The target is a DNA-binding MarR family transcriptional regulator from Klugiella xanthotipulae.

Target sequence: MYSTCMRHDLSAIDDALLRLRRIWEAPSRVTTEQGTPIDTSTVLIVDAITRLRYPDGPAHTPVHIAEVATRLDVTPSTASRLVNKAVAIGMVSRTPSPRDPRAAALHLTEEGEKLAHSAQAFREGYLARLVARWSSSELSVFATLLTRFANEGEQIEPSTAPR

Starting nanobody, numbered sequentially along its chain: QVQLVESGGGLVQPGGRLRLSCAASGFTFSNYIMQWYRQSPGTERELVAAINPGSGSTDYGDSVKGRFTISRDNAKTTVYLEMNSLKPEDTATYYCSAAKFLGAYWGRGTQVTVSS

The two are predicted to dock like this:
């Protein structure tokens, strides 16, 4: 059973998470600074490739469809379709994988690198405006706790309910 | 269909005033950070002002603090930029932007020229 103080804190967290959902509801398309519409999924694909290229420690890091699918929490067929779209508009390129010639290694093109960089800078600027009046101590604690919360959320079993 | 349409630009003398408007449609206006950026030829776009949803807290570029004021009217789905004490250095194309974490919409821009 929860204490009264714990119930209050859990209720506040629940309300905050539901309200934060609005921040995460991305439009399906966005417009670049140059006025060009692009699918938001393309931004997610270039971000996934950027993040996967630099695993912990030194690495030779070819990125494949399966790894992108896992990162984005989508099926391999969905990831393949999104990657093909990114290739078609010139953001991603394919080469034969050194580890498996039947698999394609994914790379960002020069335009894909520009998009990945500008999209990440935009997101960091958005966050900076949200926390602009926070102390550095508050921000550090929040970053630590939010990261821990996200990691523990990924470890929770999807279902333990009776069937 | 998302639209952001800026208006209110023009030619004004140094020390003058202008009010820019950005009429928005096609999205839930009240949930977005609304922003004004500006760009002169040969330079990168720079943030002029931003106004958060909800509380309406604001932020300004250093060169315009104290001279410019951003505001929003959620009922009219419109964001404004009041520009006072205008200087030749304020000459630029001004762009409206509506932002969420994953991306932004941009308007086509309105020209502001400060010249005698």
């Amino acid at each position: 059973m929860y204490s009264t103080c714990m119930r209050h804190d859990l209720s506040a967290i629940d309300d905050a998470l539901l309200r934060l959902r609005r921040i995460w509801e991305a439009p399906s398309r966005v417009t670049t600074e140059q006025g060009t519409p692009i699918d938001t999924s393309t931004v997610l694909i270039v971000d996934a490739i950027t993040r996967l290229r630099y695993p912990d420690g030194p690495a030779h890091t070819p990125v494949h469809i399966a790894e992108v699918a896992t990162r984005l929490d989508v099926t391999p067929s969905t990831a393949s379709r999104l990657v093909n779209k990114a290739v078609a508009i010139g953001m991603v390129s394919r080469t034969p994988s050194p580890r498996d010639p039947r698999a394609a290694a994914l790379h960002l093109t020069e335009e894909g690198e520009k998009l990945a960089h500008s999209a990440q800078a935009f997101r960091e600027g958005y966050l900076a405006r949200l926390v602009a009046r926070w102390s550095s101590s508050e921000l550090s604690v929040f970053a630590t706790l939010l990261t821990r919360f996200a990691n523990e959320g990924e470890q929770i079993e999807p279902s333990t309910a009776p069937r | 269909q998302v639209q952001l349409v800026e208006s209110g630009g023009g030619l004004v003398q140094p020390g003058g005033r202008l009010r820019l408007s950005c009429a928005a449609s096609g999205f839930t206006f009240s949930n977005y950070i609304m922003q004004w950026y500006r760009q002169s030829p040969g330079t990168e776009r720079e943030l002029v002002a931003a106004i958060n949803p909800g509380s309406g807290s604001t932020d300004y570029g250093d060169s315009v603090k104290g001279r410019f004021t951003i505001s929003r009217d959620n009922a009219k789905t419109t964001v404004y930029l009041e520009m006072n004490s205008l200087k030749p250095e304020d000459t630029a194309t001004y762009y409206c932007s509506a932002a969420k974490f994953l991306g932004a919409y941009w308007g086509r821009g309105t020209q502001v020229t400060v010249s005698s």

The structures and binding effects reported here, however plausible, are computed predictions and have not been measured.

## Phe101Met

The binder's Phe101, in CDR3, packs against the target's Trp24, Arg123, Tyr126 and Leu127. Would Phe101Met outcompete the starting design, our baseline?

No, it is predicted to lose, and no reliable binding geometry emerges. This largely hydrophobic patch probably suits a flat ring better than a flexible chain.

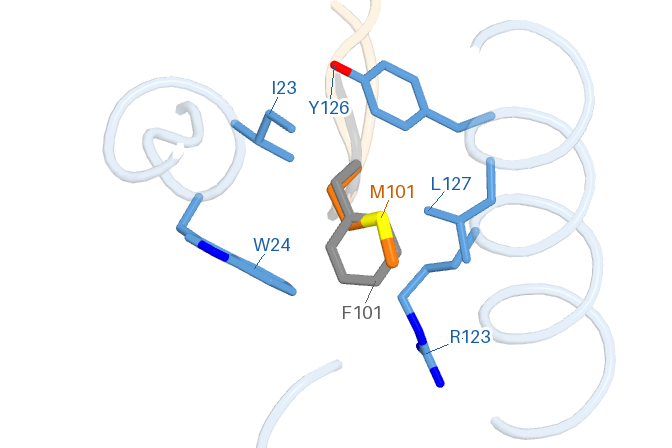
Phe101Met beside the target's Ile23, Trp24, Arg123, Tyr126 and Leu127, with the old side chain gray, the new one orange and target residues blue. The close-ups each come from a single predicted structure, whose polar contacts are dashed; the description keeps to bonds found in a majority of the models.

## Ile33Val + Pro53Val + Ala104Glu

Ile33 in CDR1 rests on the target's Tyr126, and Pro53 in CDR2 has no stable partner. Ala104 in CDR3 meets the target's Phe122 and shares a backbone hydrogen bond with its Thr31. Does replacing all three gain or lose affinity?

It loses predicted affinity, and its placement is uncertain. A charge beside the target's Phe122 may be costly, though the other replacements could contribute.

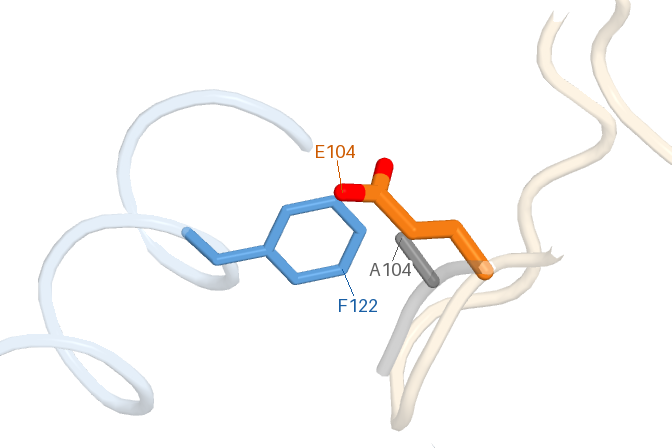
Ala104Glu beside the target's Phe122.

## Asp59Gly + Ala104Arg

Asp59 in CDR2 grazes the target's Arg129, while Ala104 lies against its Phe122. If we introduce Asp59Gly + Ala104Arg, does binding go down?

Yes, predicted binding drops, with no dependable model of the complex. Position 104 may dislike either charge, but removing an acid near the target's arginine could also matter.

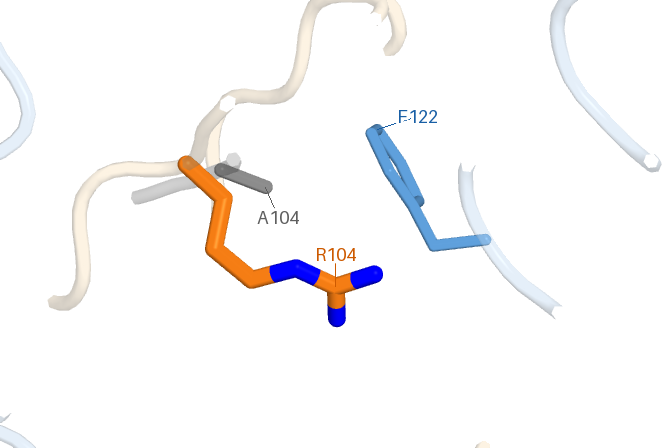
Ala104Arg beside the target's Phe122.

## Ser57Trp

Ser57 in CDR2 makes no lasting contact. Would Ser57Trp outcompete the baseline?

Probably not; they are predicted to be evenly matched. The tryptophan lies against the target's Arg129, Ala132 and Arg133, and the binder's Leu47 also reaches Arg129. These contacts may be too exposed to add much. The baseline stays.

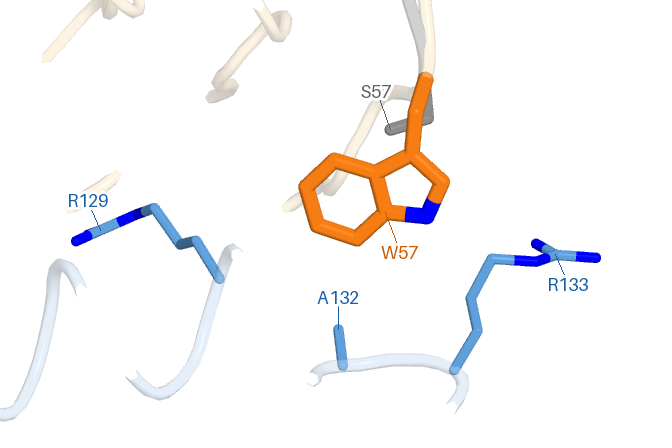
Ser57Trp with the target's Arg129, Ala132 and Arg133.

## Tyr32Phe + Leu102Asp + Gly103Asp

Tyr32 in CDR1 brushes the target's Pro27. In CDR3, Leu102 packs against the target's Ala26 and Thr40, and Gly103 skims its Val30 and Phe122. Does this candidate gain or lose affinity?

Computed affinity falls, and no convincing arrangement is found. Adjacent aspartates would be expensive to shield from water on this mostly nonpolar surface, although no replacement is isolated here.

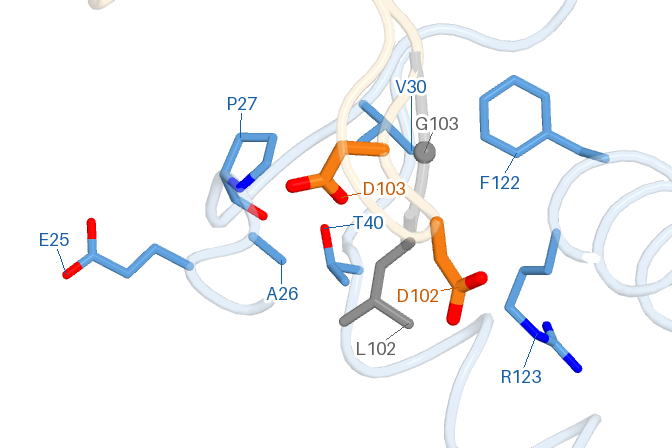
Leu102Asp + Gly103Asp, laid onto the earlier design's pose, near the target's Ala26, Val30, Thr40 and Phe122.

## Gln35Asp + Ser57Trp + Lys100Gly

Gln35 in CDR1 only grazes the target's Arg129, Ser57 has no steady partner, and Lys100 in CDR3 hydrogen-bonds to the backbone of the target's Arg22. If we replace all three, does binding go down?

No, predicted binding goes up, and this candidate becomes the baseline. Asp35 forms a salt bridge with the target's Arg129, Trp57 rests on its Arg133, and Gly100 makes little contact. CDR1 gains hydrogen bonds to the target's Glu25, while the framework's Arg45 releases the target's Glu33. Since Ser57Trp alone was neutral, the new charge pair or removal of the lysine probably helps.

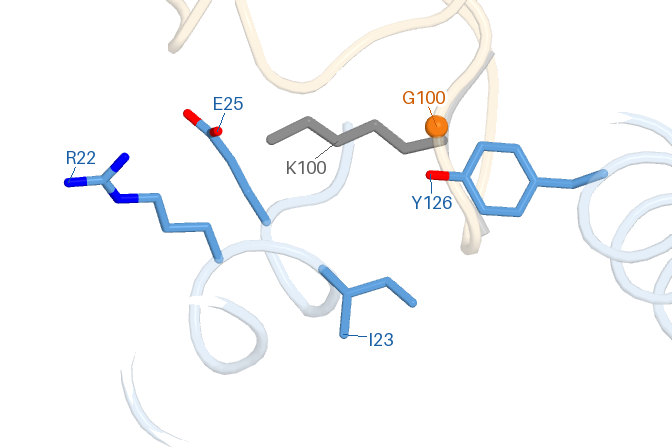
Lys100Gly near the target's Arg22, Ile23, Glu25 and Tyr126.

## Asp35Trp + Phe101Gln + Tyr105Leu

Asp35 pairs with the target's Arg129, and Phe101 fills the patch between its Trp24 and Tyr126. Tyr105 in CDR3 covers the target's Pro27 and hydrogen-bonds to its Ala26 backbone. Would this candidate outcompete the baseline?

No, it is predicted to lose by a wide margin, and cannot be placed reliably. It gives up a salt bridge and aromatic packing together, so the cost cannot be apportioned.

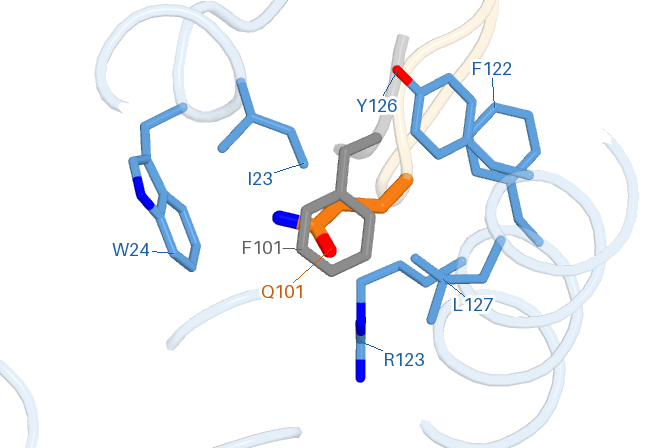
Phe101Gln, laid onto the earlier design's pose, among the target's Ile23, Trp24, Arg123, Tyr126 and Leu127.

## Ala50Pro + Gly100Asp + Tyr105Trp

Ala50 in CDR2 sits at the edge of the target's Arg129, Gly100 skims its Phe122 and Tyr126, and Tyr105 covers its Pro27. Does this candidate gain or lose affinity?

It loses a great deal of predicted affinity, leaving the geometry unresolved. Proline could distort the binder's strand, aspartate could repel the target's Glu25, or tryptophan could be too bulky.

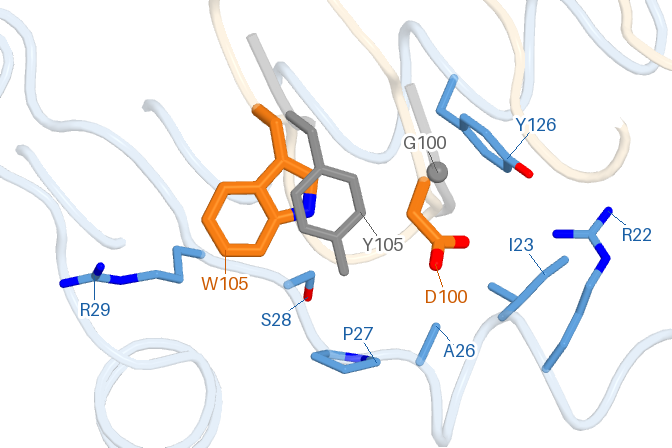
Gly100Asp + Tyr105Trp near the target's Arg22, Ile23, Ala26, Pro27 and Tyr126.

## Asp35Thr + Phe101Tyr + Ala104Leu

Asp35 holds the target's Arg129, Phe101 occupies the patch around its Trp24, and Ala104 touches its Phe122. If we replace all three, does binding go down?

No, predicted binding holds about steady, and the baseline stays. Tyr101 keeps the ring's contacts, and Leu104 packs on the target's Phe122 with a backbone hydrogen bond to its Thr31. Thr35 loses the salt bridge, but the binder's Asp59 takes it over, which may compensate.

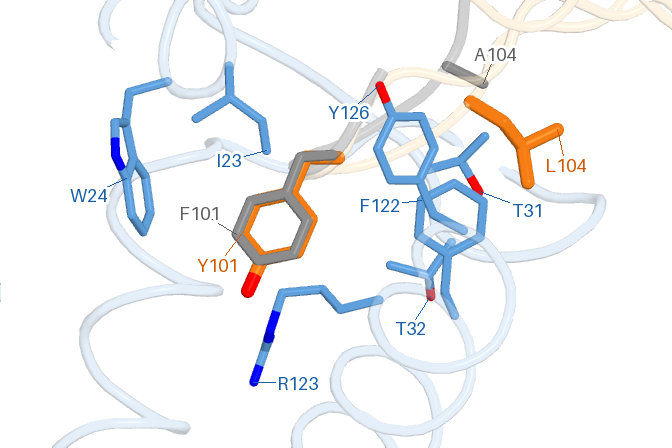
Phe101Tyr + Ala104Leu with the target's Trp24, Thr31, Phe122, Arg123 and Tyr126.

## Phe27His + Ala99Tyr

Phe27 in CDR1 brushes the target's Glu25, and Ala99 in CDR3 just reaches its Phe122, Tyr126 and Arg129. Would this candidate outcompete the baseline?

Yes, it is predicted to, and it becomes the baseline. Tyr99 packs along the target's Phe122, Gly125, Tyr126 and Arg129, hydrogen-bonding to the backbone at Phe122 and Tyr126. A helical glycine leaves room for a ring, so the tyrosine is the likelier contributor. His27 makes only light contact, but neither replacement is tested alone.

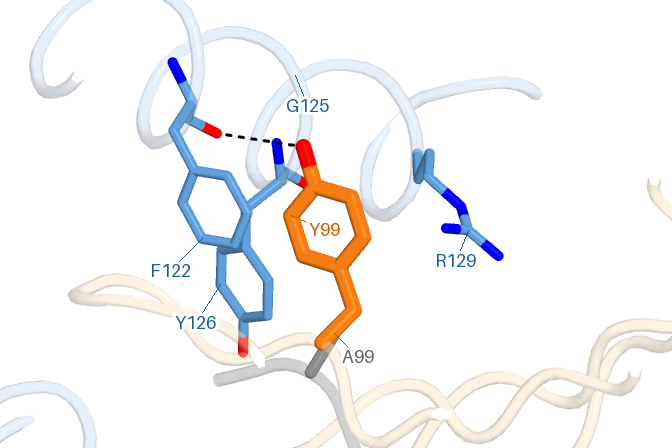
Ala99Tyr against the target's Phe122, Gly125, Tyr126 and Arg129.

## Trp57Met

Trp57 leans on the target's Arg133. Does Trp57Met gain or lose affinity?

Neither; computed affinity is about the same. Methionine keeps that contact, while the binder's Ile33 slips off the target's Leu130. This site seems tolerant, and the baseline retains tryptophan.

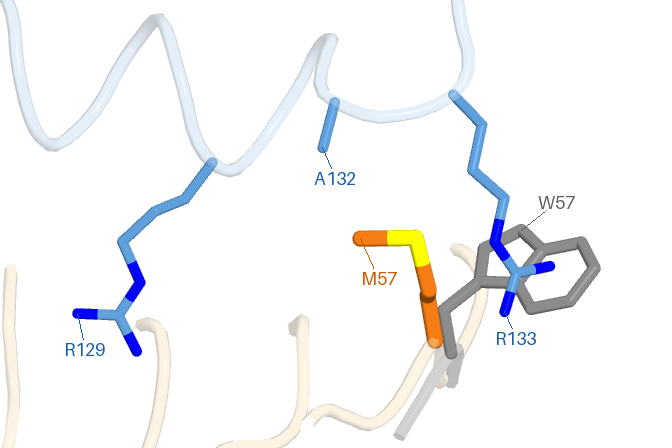
Trp57Met near the target's Arg129, Ala132 and Arg133.

## Phe101Ile

Phe101 touches the target's Ile23, Trp24, Arg123, Tyr126 and Leu127. If we introduce Phe101Ile, does binding go down?

Yes, it is predicted to drop. Isoleucine misses the target's Leu127, and the binder's Leu102 leaves the target's Ala26. Hydrophobicity alone appears insufficient without a ring's reach and shape.

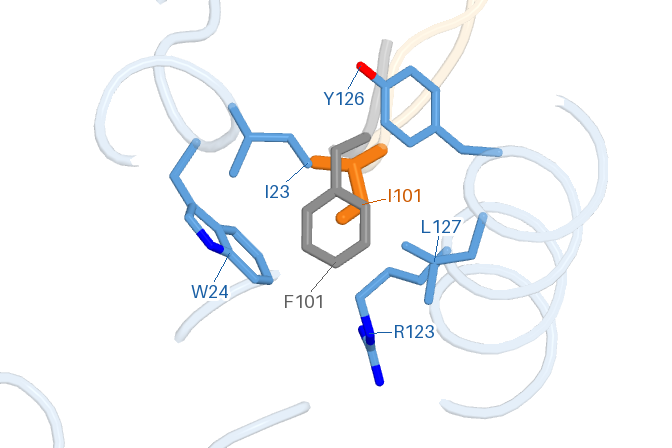
Phe101Ile among the target's Ile23, Trp24, Arg123, Tyr126 and Leu127.

## Tyr32Phe

Tyr32 lightly touches the target's Glu25, Ala26 and Pro27. Would Tyr32Phe alone outcompete the baseline?

Yes, predicted binding improves, making this the baseline. Phe32 has no stable target contact, but the binder's His27 now hydrogen-bonds to the target's Glu25. Removing the hydroxyl may let CDR1 settle differently. This also suggests that the aspartates caused the earlier loss involving Tyr32Phe.

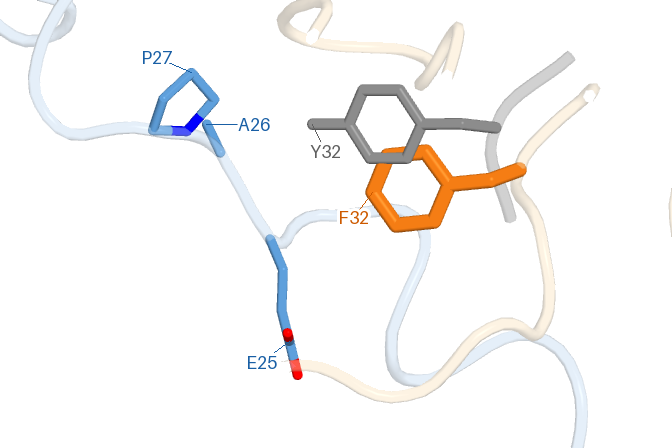
Tyr32Phe near the target's Glu25, Ala26 and Pro27.

## Asp35Gln + Tyr99Pro

Asp35 pairs with the target's Arg129, and Tyr99 lies along its Phe122, Gly125 and Tyr126. Does this candidate gain or lose affinity?

It loses heavily in the prediction. Both new residues make only glancing contact, and Asp59 takes over the salt bridge. That same handover accompanied a neutral result with Asp35Thr, so trading tyrosine's packing and hydrogen bonds for a rigid proline is probably the larger cost.

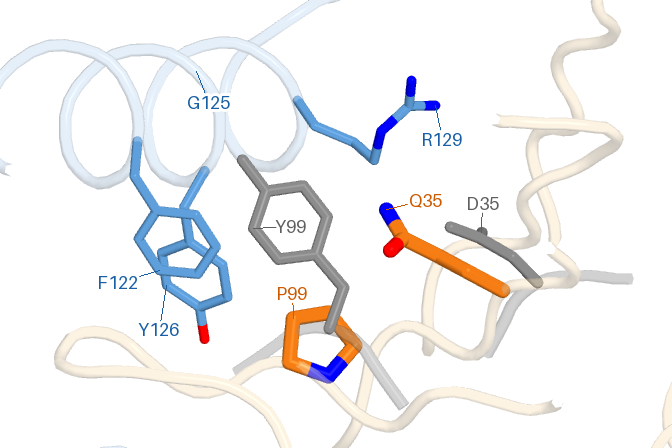
Asp35Gln + Tyr99Pro with the target's Phe122, Gly125, Tyr126 and Arg129.

## Trp57Ser + Gly100Arg

Trp57 rests on the target's Arg133, and Gly100 skims its Phe122 and Tyr126. If we replace both, does binding go down?

Yes, computed binding falls. Ser57 makes little contact, while Arg100 reaches the target's Arg22, Ile23 and Tyr126 and forms a salt bridge with its Glu25. However, the binder's His27 loses its hydrogen bond to Glu25, and Tyr99 loses its bond to the target's Phe122. With position 57 previously tolerant, the arginine may be displacing better interactions.

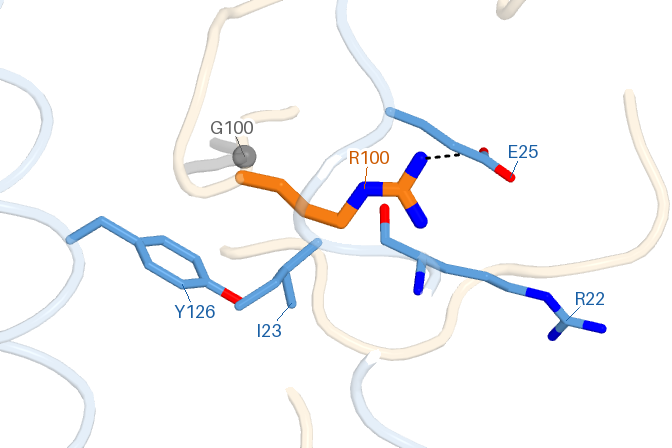
Gly100Arg with the target's Arg22, Ile23, Glu25 and Tyr126.

## Pro53Gly + Phe101Met

Pro53 now packs on the target's Leu130, and Phe101 sits between its Trp24 and Tyr126. Would this candidate outcompete the baseline?

No, it is expected to lose. Methionine keeps the ring's partners, but Gly53 leaves the target's Leu130, and the binder's His27 and Asn52 lose hydrogen bonds. Phe101Met was unfavorable alone, and glycine may also loosen CDR2.

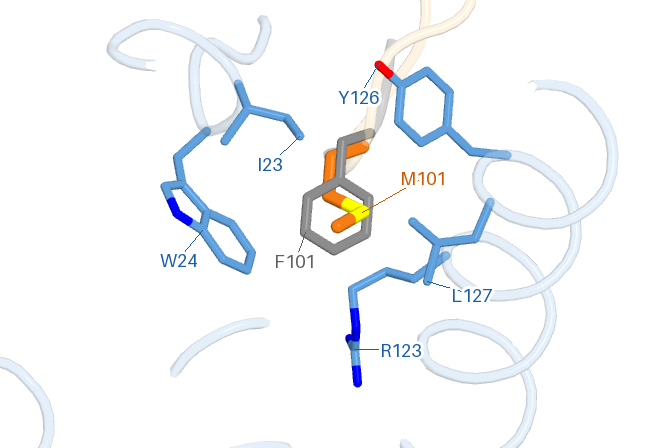
Phe101Met among the target's Ile23, Trp24, Arg123, Tyr126 and Leu127.

## Asn31Lys + Gly103Arg + Tyr105Arg

Asn31 in CDR1 packs on the target's Ile23 and hydrogen-bonds through its backbone to the target's Tyr126. Gly103 skims the target's Pro27, Val30 and Phe122, and Tyr105 covers that proline. Does this candidate gain or lose affinity?

Predicted affinity falls sharply. Lys31 keeps the hydrogen bond but loses the packing, Arg103 makes little contact, and Arg105 has no steady partner. Lost packing and added positive charge near an arginine-rich surface may both contribute.

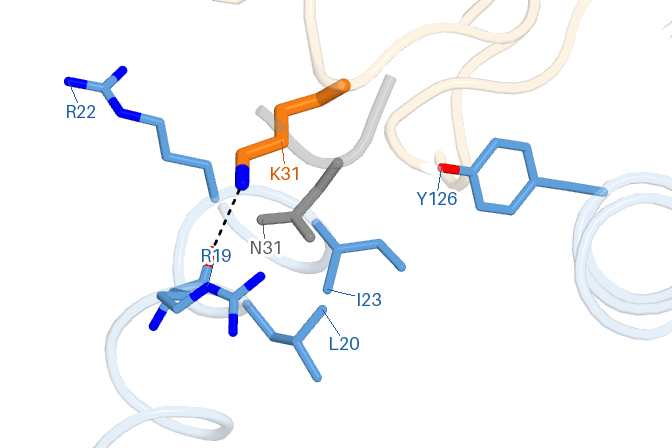
Asn31Lys near the target's Arg19, Leu20, Arg22, Ile23 and Tyr126.

## What the predictions favor

The best design carries Phe27His + Tyr32Phe + Gln35Asp + Ser57Trp + Ala99Tyr + Lys100Gly. It is predicted to bind far better than the start, with a confidently modelled interface.

Final nanobody: QVQLVESGGGLVQPGGRLRLSCAASGHTFSNFIMDWYRQSPGTERELVAAINPGSGWTDYGDSVKGRFTISRDNAKTTVYLEMNSLKPEDTATYYCSAYGFLGAYWGRGTQVTVSS

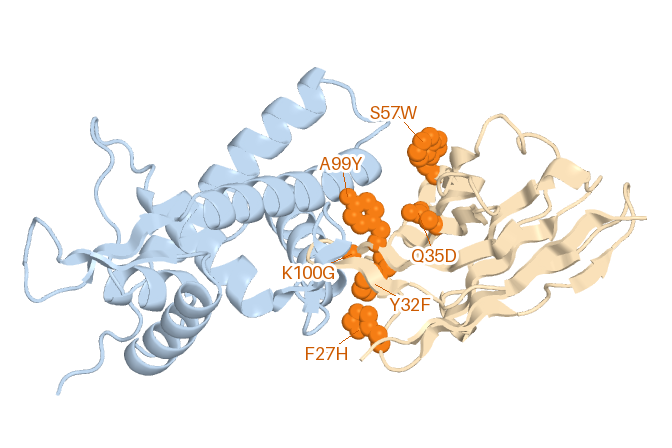
The final complex, with the target pale blue, the binder pale orange and side chains that differ from the start as orange spheres.

The predictions favor aromatic CDR3 residues against the target's helices. Binder position 101 prefers phenylalanine, or perhaps tyrosine, in the patch around the target's Trp24, Tyr126 and Leu127. Tyrosine at 99 suits the space over the target's Gly125, where it can also hydrogen-bond to the backbone.

Around these, the models favor nonpolar binder residues at 33, 53, 102 and 104, and an acid at 35 or 59 facing the target's Arg129. Glycine at 100 and phenylalanine at 32 seem to help indirectly, with the binder's His27 reaching the target's Glu25. Position 57 is permissive, whereas Tyr105 is worth keeping over the target's Pro27, although it was only ever replaced alongside other residues.

The predictions argue against nonaromatic residues at 101, proline at 99, and charges at 100 or from 102 to 105. Apart from the evidence at 101, these cautions rest on combined replacements.